The target is a thermonuclease family protein from Phenylobacterium sp., possibly just one domain of it: MLSYKPALPGVIAAITLVGCSRGSPLFMDVPAARAPQVLVLDPDALVIDGRHVRLSNAAAPHLAPHANCWGEALAARQVRQNVQGLVAEAREVTVTPTGGTDEDNRILARVSVDGVDLGQTLLDDGLAVAPGEPRFDWCGPLGANIARVPRVSALTRSGG

The starting binder is a nanobody (VHH): QVQLVESGGGLVQAGGSLRLSCAASGRTFDLLKTGWFRQAPGKEREIVGAITNFRGRTYYADSVRGRVTISRDYAQNTVYLQMNSLKPEDTAVYYCAASEKLGGIRRFKPEQASYWGQGTQVTVSS

Here is the predicted structure of the unmutated complex.
Amino acid sequence: MLSYKPALPGVIAAITLVGCSRGSPLFMDVPAARAPQVLVLDPDALVIDGRHVRLSNAAAPHLAPHANCWGEALAARQVRQNVQGLVAEAREVTVTPTGGTDEDNRILARVSVDGVDLGQTLLDDGLAVAPGEPRFDWCGPLGANIARVPRVSALTRSGG
Amino acid sequence: QVQLVESGGGLVQAGGSLRLSCAASGRTFDLLKTGWFRQAPGKEREIVGAITNFRGRTYYADSVRGRVTISRDYAQNTVYLQMNSLKPEDTAVYYCAASEKLGGIRRFKPEQASYWGQGTQVTVSS
Repeated sequence: MLSYKPALPGVIAAITLVGCSRGSPLFMDVPAARAPQVLVLDPDALVIDGRHVRLSNAAAPHLAPHANCWGEALAARQVRQNVQGLVAEAREVTVTPTGGTDEDNRILARVSVDGVDLGQTLLDDGLAVAPGEPRFDWCGPLGANIARVPRVSALTRSGG
Repeated sequence: QVQLVESGGGLVQAGGSLRLSCAASGRTFDLLKTGWFRQAPGKEREIVGAITNFRGRTYYADSVRGRVTISRDYAQNTVYLQMNSLKPEDTAVYYCAASEKLGGIRRFKPEQASYWGQGTQVTVSS
């Protein structure tokens, strides 16, 4: 079965059995990759296996209360929900630091989800802007249409 | 639930132009991107290009780059595919598709589409 892996150092935990000339035979044929522990705090900020990371290549809209308008807040919520969905199904999440930290001491990094760069995915889907790109106005006419302010709810609220 | 309806297909001479429309209705709030795919007889369905709901970013397949433009009318919830300098090899059924899933517009493949239109035939005569 798999050519034996040389010296699986930490895998030799199945010591209930036979000694291991070089060959093999543990209760597992595989050191299983463990599912990553990922929390999505902001659309572009994550905690990955305990490390606080900010995406170095993509800036997402801000969640309330830091959003400048309802349109930005709604876009940010949608981005975070989509990132949560992506990482929840991920088998592998890799962090590659790019140097330095942000103002909140988060590690600036590229993050890969199953081999695909998360920041680039957000950029490609129009859910973020790159550092150095002109700012996108999430609150302008295009942003307002995209964010779909819930006018029906506002029309039915009493008070105000 | 979203419905997509394509229109604008037809017969055109080589070198001509056509504009296809994809009108979306229903719960369109959750769509992240809309794309155009095509399928020629005996071939697999392939992407032509796509546009994102946020920021309106576009992507075009290499086989059509420079000859097509995708645009969006947010008020009418319609995405357009403008095709110019048409060639006989552009003959195909063109499909509109939309996705609710994050995945990168450059990686928009048929299996990532959440909704499909019925298709519209484009025939380019030599």

Numbering runs sequentially along each chain, with no antibody scheme. The site spans the target's helical stretches around Asn82 and Asp125, plus loops carrying Glu133, Trp138 and Leu142. All three CDRs reach it, as does framework Tyr74. Nothing here was made or assayed, so every structure and binding effect is a computed prediction.

Each step makes swaps in the binder's parent sequence, meaning the best design so far.

## Step 1: positions 52 and 101

Assuming the binder acquires Thr52 to Asn and Lys101 to Gln, the complex is predicted to be far less stable. Thr52 in CDR2 packs against target Asp125, which Lys101 in CDR3 only grazes. The variant has no reliable pose, so altered packing and lost positive charge near that acid are only possible causes. The parent stays.

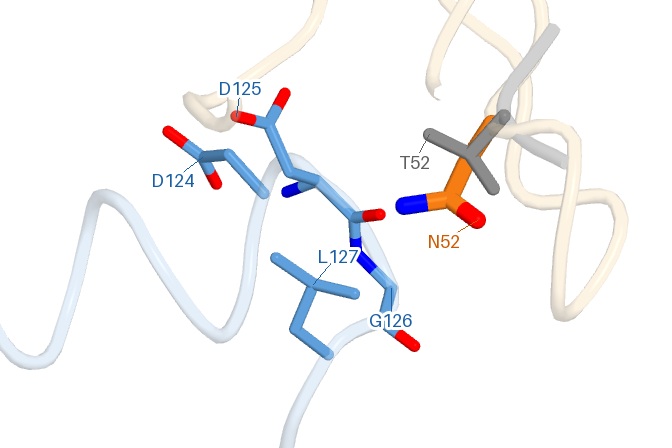
Thr52 to Asn, overlaid on the parent's pose near target Asp124 and Asp125, with the old side chain gray, the new one orange and target residues blue. Throughout, dashed lines are the polar contacts of just the one model drawn; the text counts only contacts that most of the models share.

## Step 2: position 102

For binding to the target, Leu102 to Ile is predicted to be beneficial. This CDR3 leucine lies against target Asn82, Val83, Leu86, Thr121, Leu122 and Asp125. Isoleucine keeps the first three and adds a backbone hydrogen bond to Asn82, while the backbone of binder Phe29 bonds to target Gln78. Branching closer to the backbone may seat the loop better on this partly greasy patch. Ile102 is carried forward.

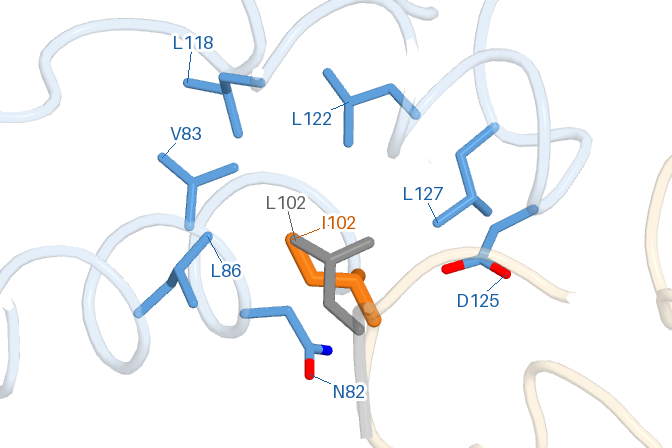
Leu102 to Ile, with target Asn82, Val83, Leu86 and Leu122.

## Step 3: positions 26, 31 and 54

When Gly26 to Leu, Leu31 to Met and Phe54 to Val are applied, contact with the target should weaken sharply. In CDR1, Gly26 has no steady partner and Leu31 just brushes target Gln78. Phe54 in CDR2 covers a patch including target Ala75, Leu127 and Trp138. With no credible pose for the variant, the cause stays unassigned, and the parent stands.

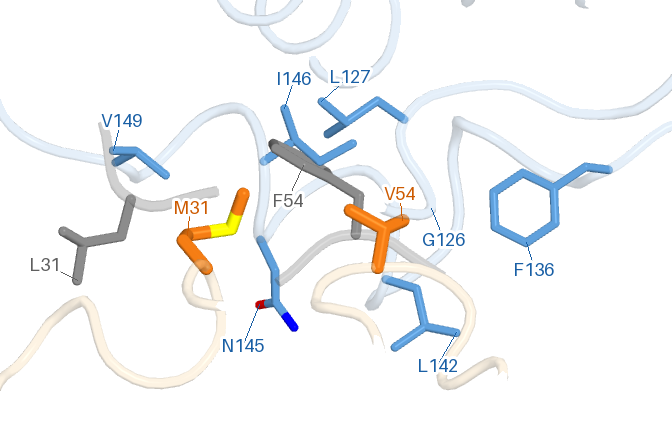
Phe54 to Val and Leu31 to Met, with target Leu127, Phe136, Leu142 and Ile146.

## Step 4: positions 29 and 56

With Phe29 to His and Gly56 to Asp, the modelled complex is more stable. CDR1 position 29 leaves target Leu74 and Gln78 to pack against Arg148, a plausible neighbour for a more polar ring. Asp56 gives CDR2 a new contact with target Leu142, though binder Arg57 slips off target Gly126. Either swap could be responsible, and both join the parent sequence.

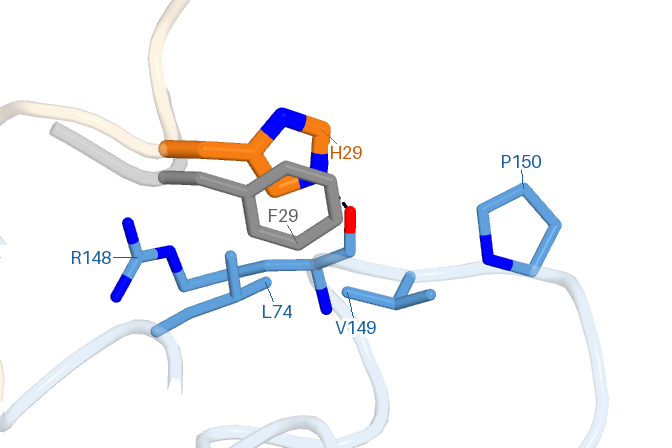
Phe29 to His, with target Leu74, Arg148, Val149 and Pro150.

## Step 5: positions 32, 54 and 57

For binding, the combination of Leu32 to Ile, Phe54 to Ala and Arg57 to Lys is predicted to be roughly neutral. Ile32 in CDR1 keeps target Leu127 and adds Gln78 and Asp125. Lys57 settles against target Asp124 and Gly126, which the arginine only skims. Ala54 gives up the ring's broad packing, so either the ring contributes little or the other swaps compensate. The parent is retained.

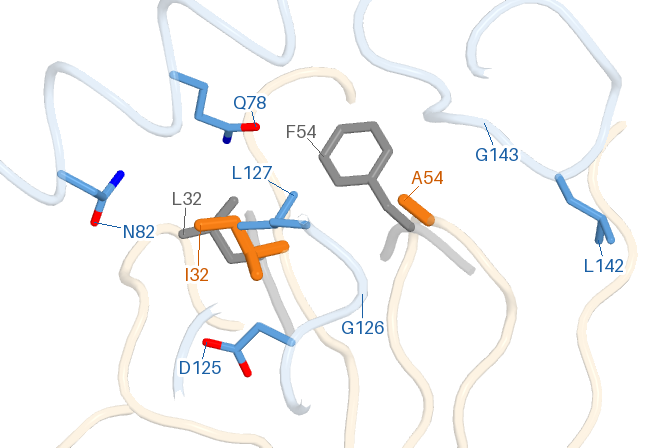
Phe54 to Ala and Leu32 to Ile, with target Gln78, Asp125, Leu127 and Leu142.

## Step 6: positions 53, 55 and 56

Once Asn53 to Gly, Arg55 to Tyr and Asp56 to Asn are applied, binding is expected to weaken greatly. No dependable pose emerges. Asn53 hardly meets the target and Asp56 rests on target Leu142, but Arg55 packs against target Phe136 and Trp138, bonds to the Ala128 backbone and forms a salt bridge with Glu133. Tyrosine cannot supply that charge, making it the likeliest culprit. All three swaps are dropped.

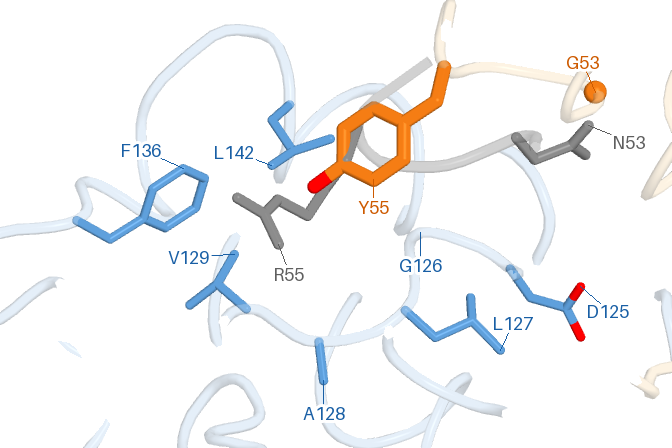
Arg55 to Tyr and Asn53 to Gly, with target Ala128, Val129, Phe136 and Leu142.

## Step 7: positions 32, 54 and 100

Assuming the binder takes Leu32 to Ile, Phe54 to Ala and Glu100 to Asp, the complex should be more stable. Ile32 adds target Asp125 to its Leu127 contact, Ala54 packs only on target Ala144, and Asp100 in CDR3 keeps its backbone bond to target Asn82. Binder Thr28 and Asn53 now engage target Asn145, and binder Lys33 packs against Asp125.

Compared with step 5, this variant keeps Arg57 and shortens the acid at 100, and either could explain the difference. All three swaps enter the parent sequence.

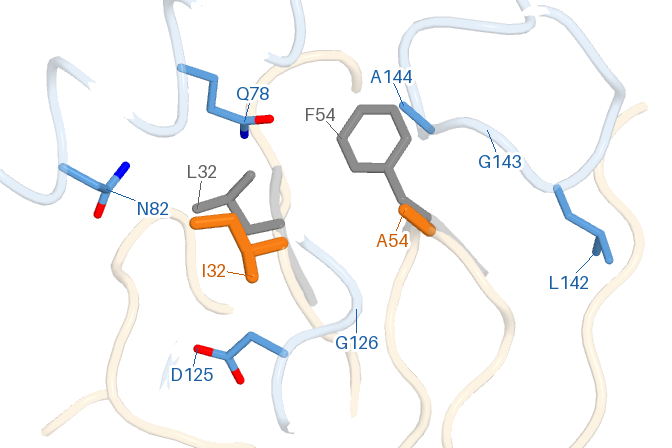
Phe54 to Ala and Leu32 to Ile, with target Asn82, Asp125, Gly143 and Ala144.

## Step 8: positions 103 and 104

For binding, Gly103 to His with Gly104 to His is predicted to be highly detrimental. Both CDR3 glycines hydrogen-bond to target Asp125 through their backbones. The histidines lose those bonds, with His104 lying against target Val116 instead, and binder Asp100 lets go of target Asn82. The turn probably relies on glycine's small size and backbone freedom. The glycines stay.

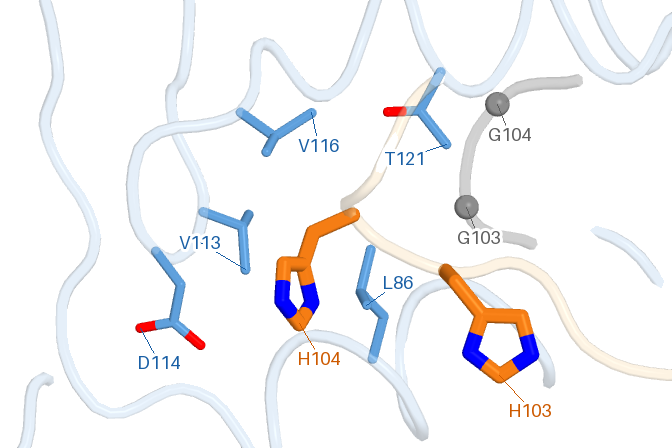
Gly103 to His and Gly104 to His, with the old binder overlaid on the new pose near target Leu86, Val116 and Thr121.

## Step 9: positions 55, 104 and 106

When Arg55 to Lys, Gly104 to Leu and Arg106 to Lys are applied, contact with the target should weaken. Lys55 keeps the bonds to the target backbone but loses Glu133, Val129 and Trp138. Lys106 in CDR3 loses the salt bridge to target Asp124. Leu104 gains packing around target Val116 and Thr121 but drops its bond to Asp125. Charge alone may not replace arginine's reach and flat, hydrogen-bonding tip. The parent is unchanged.

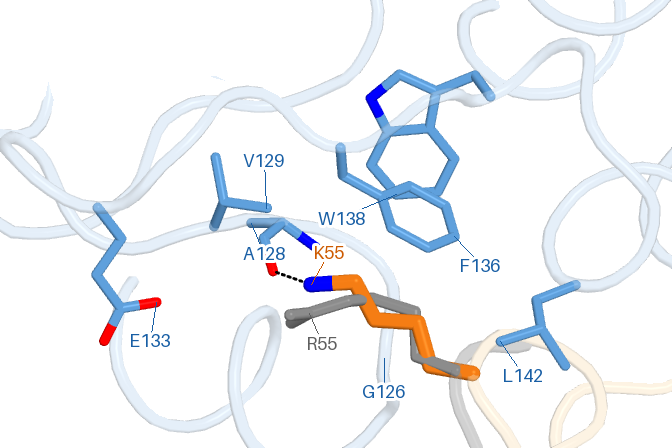
Arg55 to Lys, with target Ala128, Glu133, Phe136 and Trp138.

## Step 10: positions 57 and 105

If the binder acquires Arg57 to Thr and Ile105 to Thr, the computed complex is much less stable. Thr57 loses the hydrogen bond to the backbone of target Leu123, presumably being too short. Thr105 in CDR3 gives up both packing on target Asp124 and a backbone bond to Asp125. The binder's bonds to target Asn82 also vanish, suggesting the whole loop shifts. Neither swap is kept.

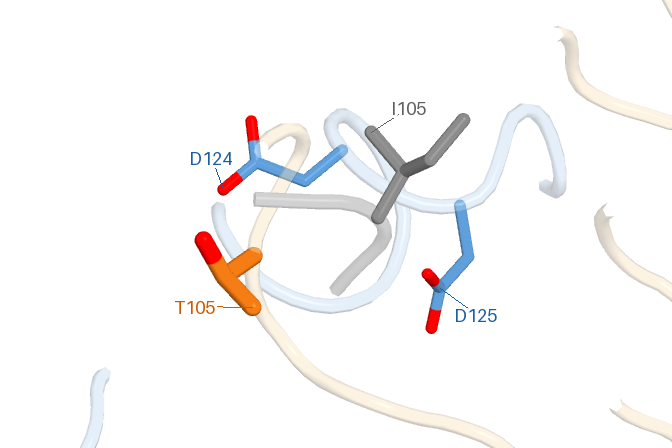
Ile105 to Thr, with target Asp124 and Asp125.

## Step 11: positions 31, 100 and 104

For binding, the set of Leu31 to Tyr, Asp100 to Glu and Gly104 to Phe is expected to be very harmful. The variant finds no convincing pose. Leu31 has only glancing contacts, and glutamate at 100 is tolerated in earlier parents, so suspicion falls on a ring crowding the turn at target Asp125. The parent remains.

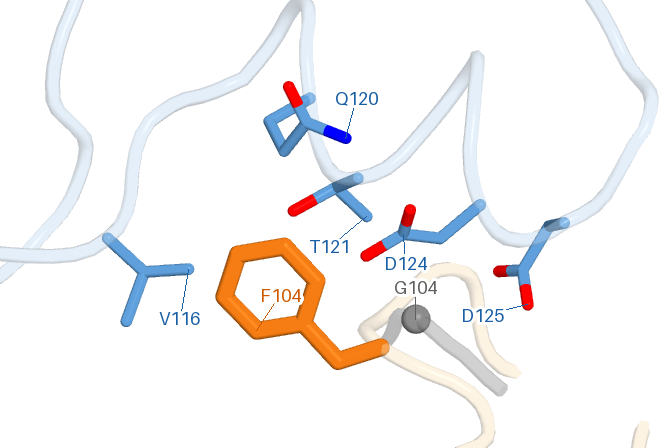
Gly104 to Phe, overlaid on the parent's pose near target Val116, Thr121 and Asp125.

## Step 12: positions 33, 104 and 106

With Lys33 to Gly, Gly104 to Leu and Arg106 to Tyr applied, predicted binding weakens drastically, and the pose is uncertain. The swaps remove the charges that pair CDR1 Lys33 with target Asp125 and Arg106 with target Asp124. Leu104 still allows a pose in step 9, so leaving both acids without these partners probably adds to the damage. None is adopted.

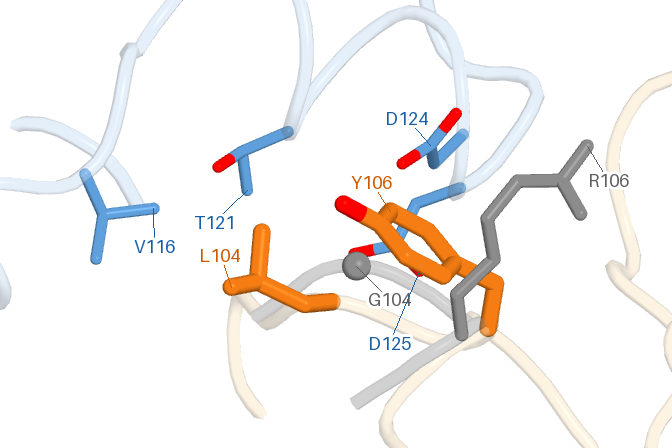
Gly104 to Leu and Arg106 to Tyr, overlaid on the parent's pose near target Val116, Asp124 and Asp125.

## Step 13: positions 52 and 104

Assuming Thr52 to Arg and Gly104 to Asn, the complex should be far less stable. Both original residues touch target Asp125, and the variant has no trustworthy pose. Arginine suits an acid in principle, but there may be little room for larger residues at either position. The parent holds.

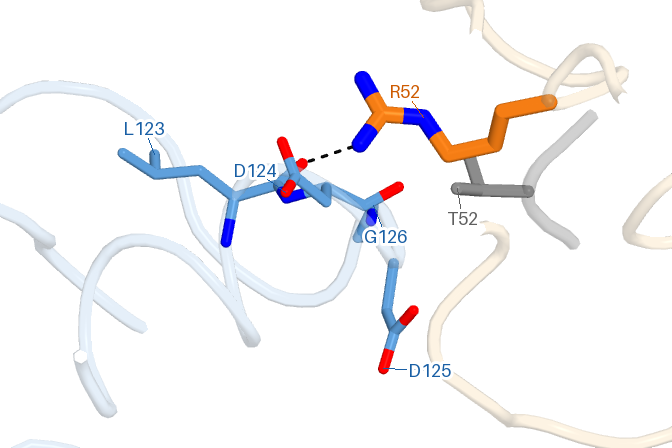
Thr52 to Arg, with target Leu123, Asp124, Asp125 and Gly126.

## Step 14: positions 32, 102 and 105

For binding, the trio of Ile32 to Leu, Ile102 to Leu and Ile105 to Ala is predicted to be strongly detrimental. Leu32 moves from target Asp125 and Leu127 to Asn82. Leu102 still packs broadly but loses its backbone bond to Asn82, echoing step 2. Ala105 keeps its bond to Asp125 but no longer covers target Asp124. The three isoleucines may help hold the loops in shape, and all are retained.

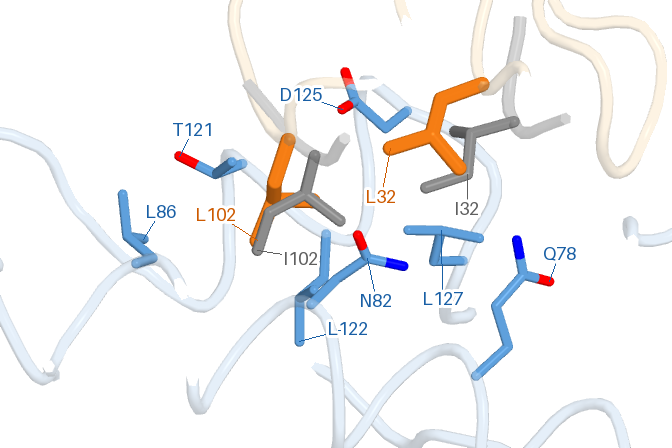
Ile102 to Leu and Ile32 to Leu, with target Asn82, Leu86, Asp125 and Leu127.

## Step 15: positions 29, 54 and 100

When His29 to Tyr, Ala54 to Tyr and Asp100 to Glu are applied, the interface should weaken. Tyr54 reaches target Ala75, Leu127 and Trp138 much as phenylalanine does, and Glu100 keeps the bond to target Asn82. However, binder positions 28, 29 and 53 all lose target Asn145, and Arg55 loses its backbone bond to target Leu142. The larger rings may displace their neighbours. The parent stays.

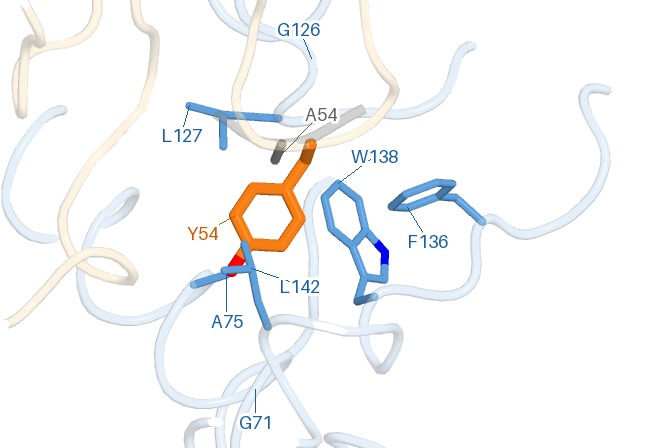
Ala54 to Tyr, with target Ala75, Leu127, Trp138 and Leu142.

## Step 16: position 105

Assuming the binder acquires Ile105 to Lys, the predicted complex is far less stable. Despite its complementary charge, lysine scarcely reaches target Asp124 and loses the backbone bond to Asp125. Binder Asp100 and Ile102 lose contacts too. As with the threonine and alanine variants, the likely shortfall is isoleucine's branched, hydrophobic bulk. The swap is discarded.

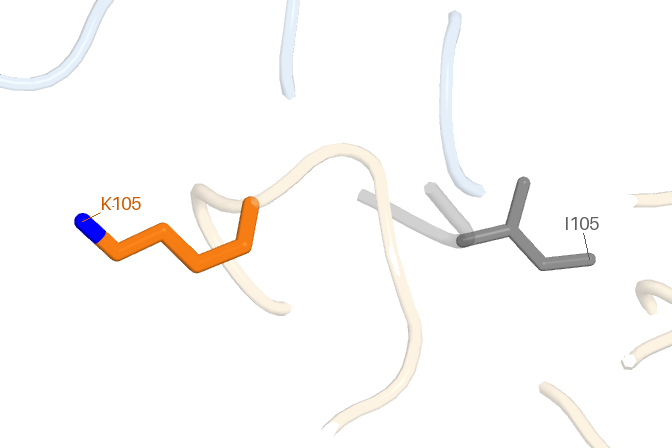
Ile105 to Lys, with the old binder overlaid on the new pose.

## What the predictions favor

The best design comes from step 7, with a confidently modelled interface and far better predicted binding than the start: QVQLVESGGGLVQAGGSLRLSCAASGRTHDLIKTGWFRQAPGKEREIVGAITNARDRTYYADSVRGRVTISRDYAQNTVYLQMNSLKPEDTAVYYCAASDKIGGIRRFKPEQASYWGQGTQVTVSS

It carries Phe29 to His, Leu32 to Ile, Phe54 to Ala, Gly56 to Asp, Glu100 to Asp and Leu102 to Ile.

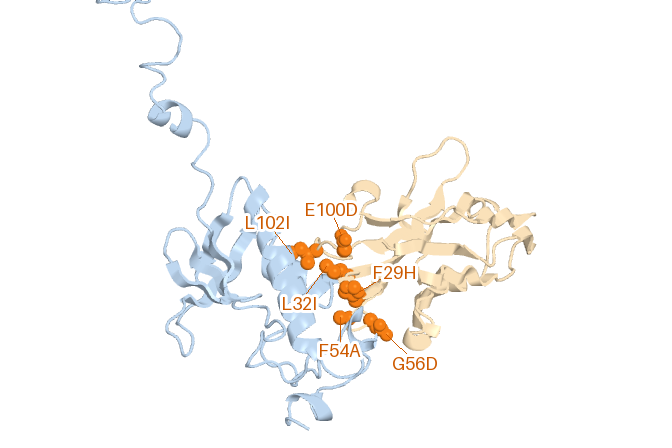
The final complex, with the target pale blue, the binder pale orange and changed side chains as orange spheres.

The predictions favor a binder built around target Asp124 and Asp125. Binder Gly103, Gly104 and Ile105 offer backbone hydrogen bonds to Asp125, Thr52 packs beside it, and Lys33 and Arg106 supply salt bridges to the pair. Binder Ile102 suits the patch at target Val83 and Leu86, and Ile32 suits target Leu127. In CDR2, the models prefer Arg55 reaching past the target's aromatics to Glu133, with Arg57 bonding to the target backbone. Binder His29 and a small residue at 54 go along with contacts to target Asn145.

The models argue against side chains at 103 and 104, larger residues at 52, replacing the arginines, and putting a small or charged residue at 105. Only the swaps Leu102 to Ile and Ile105 to Lys are assessed alone, so the other preferences are inferences from combinations.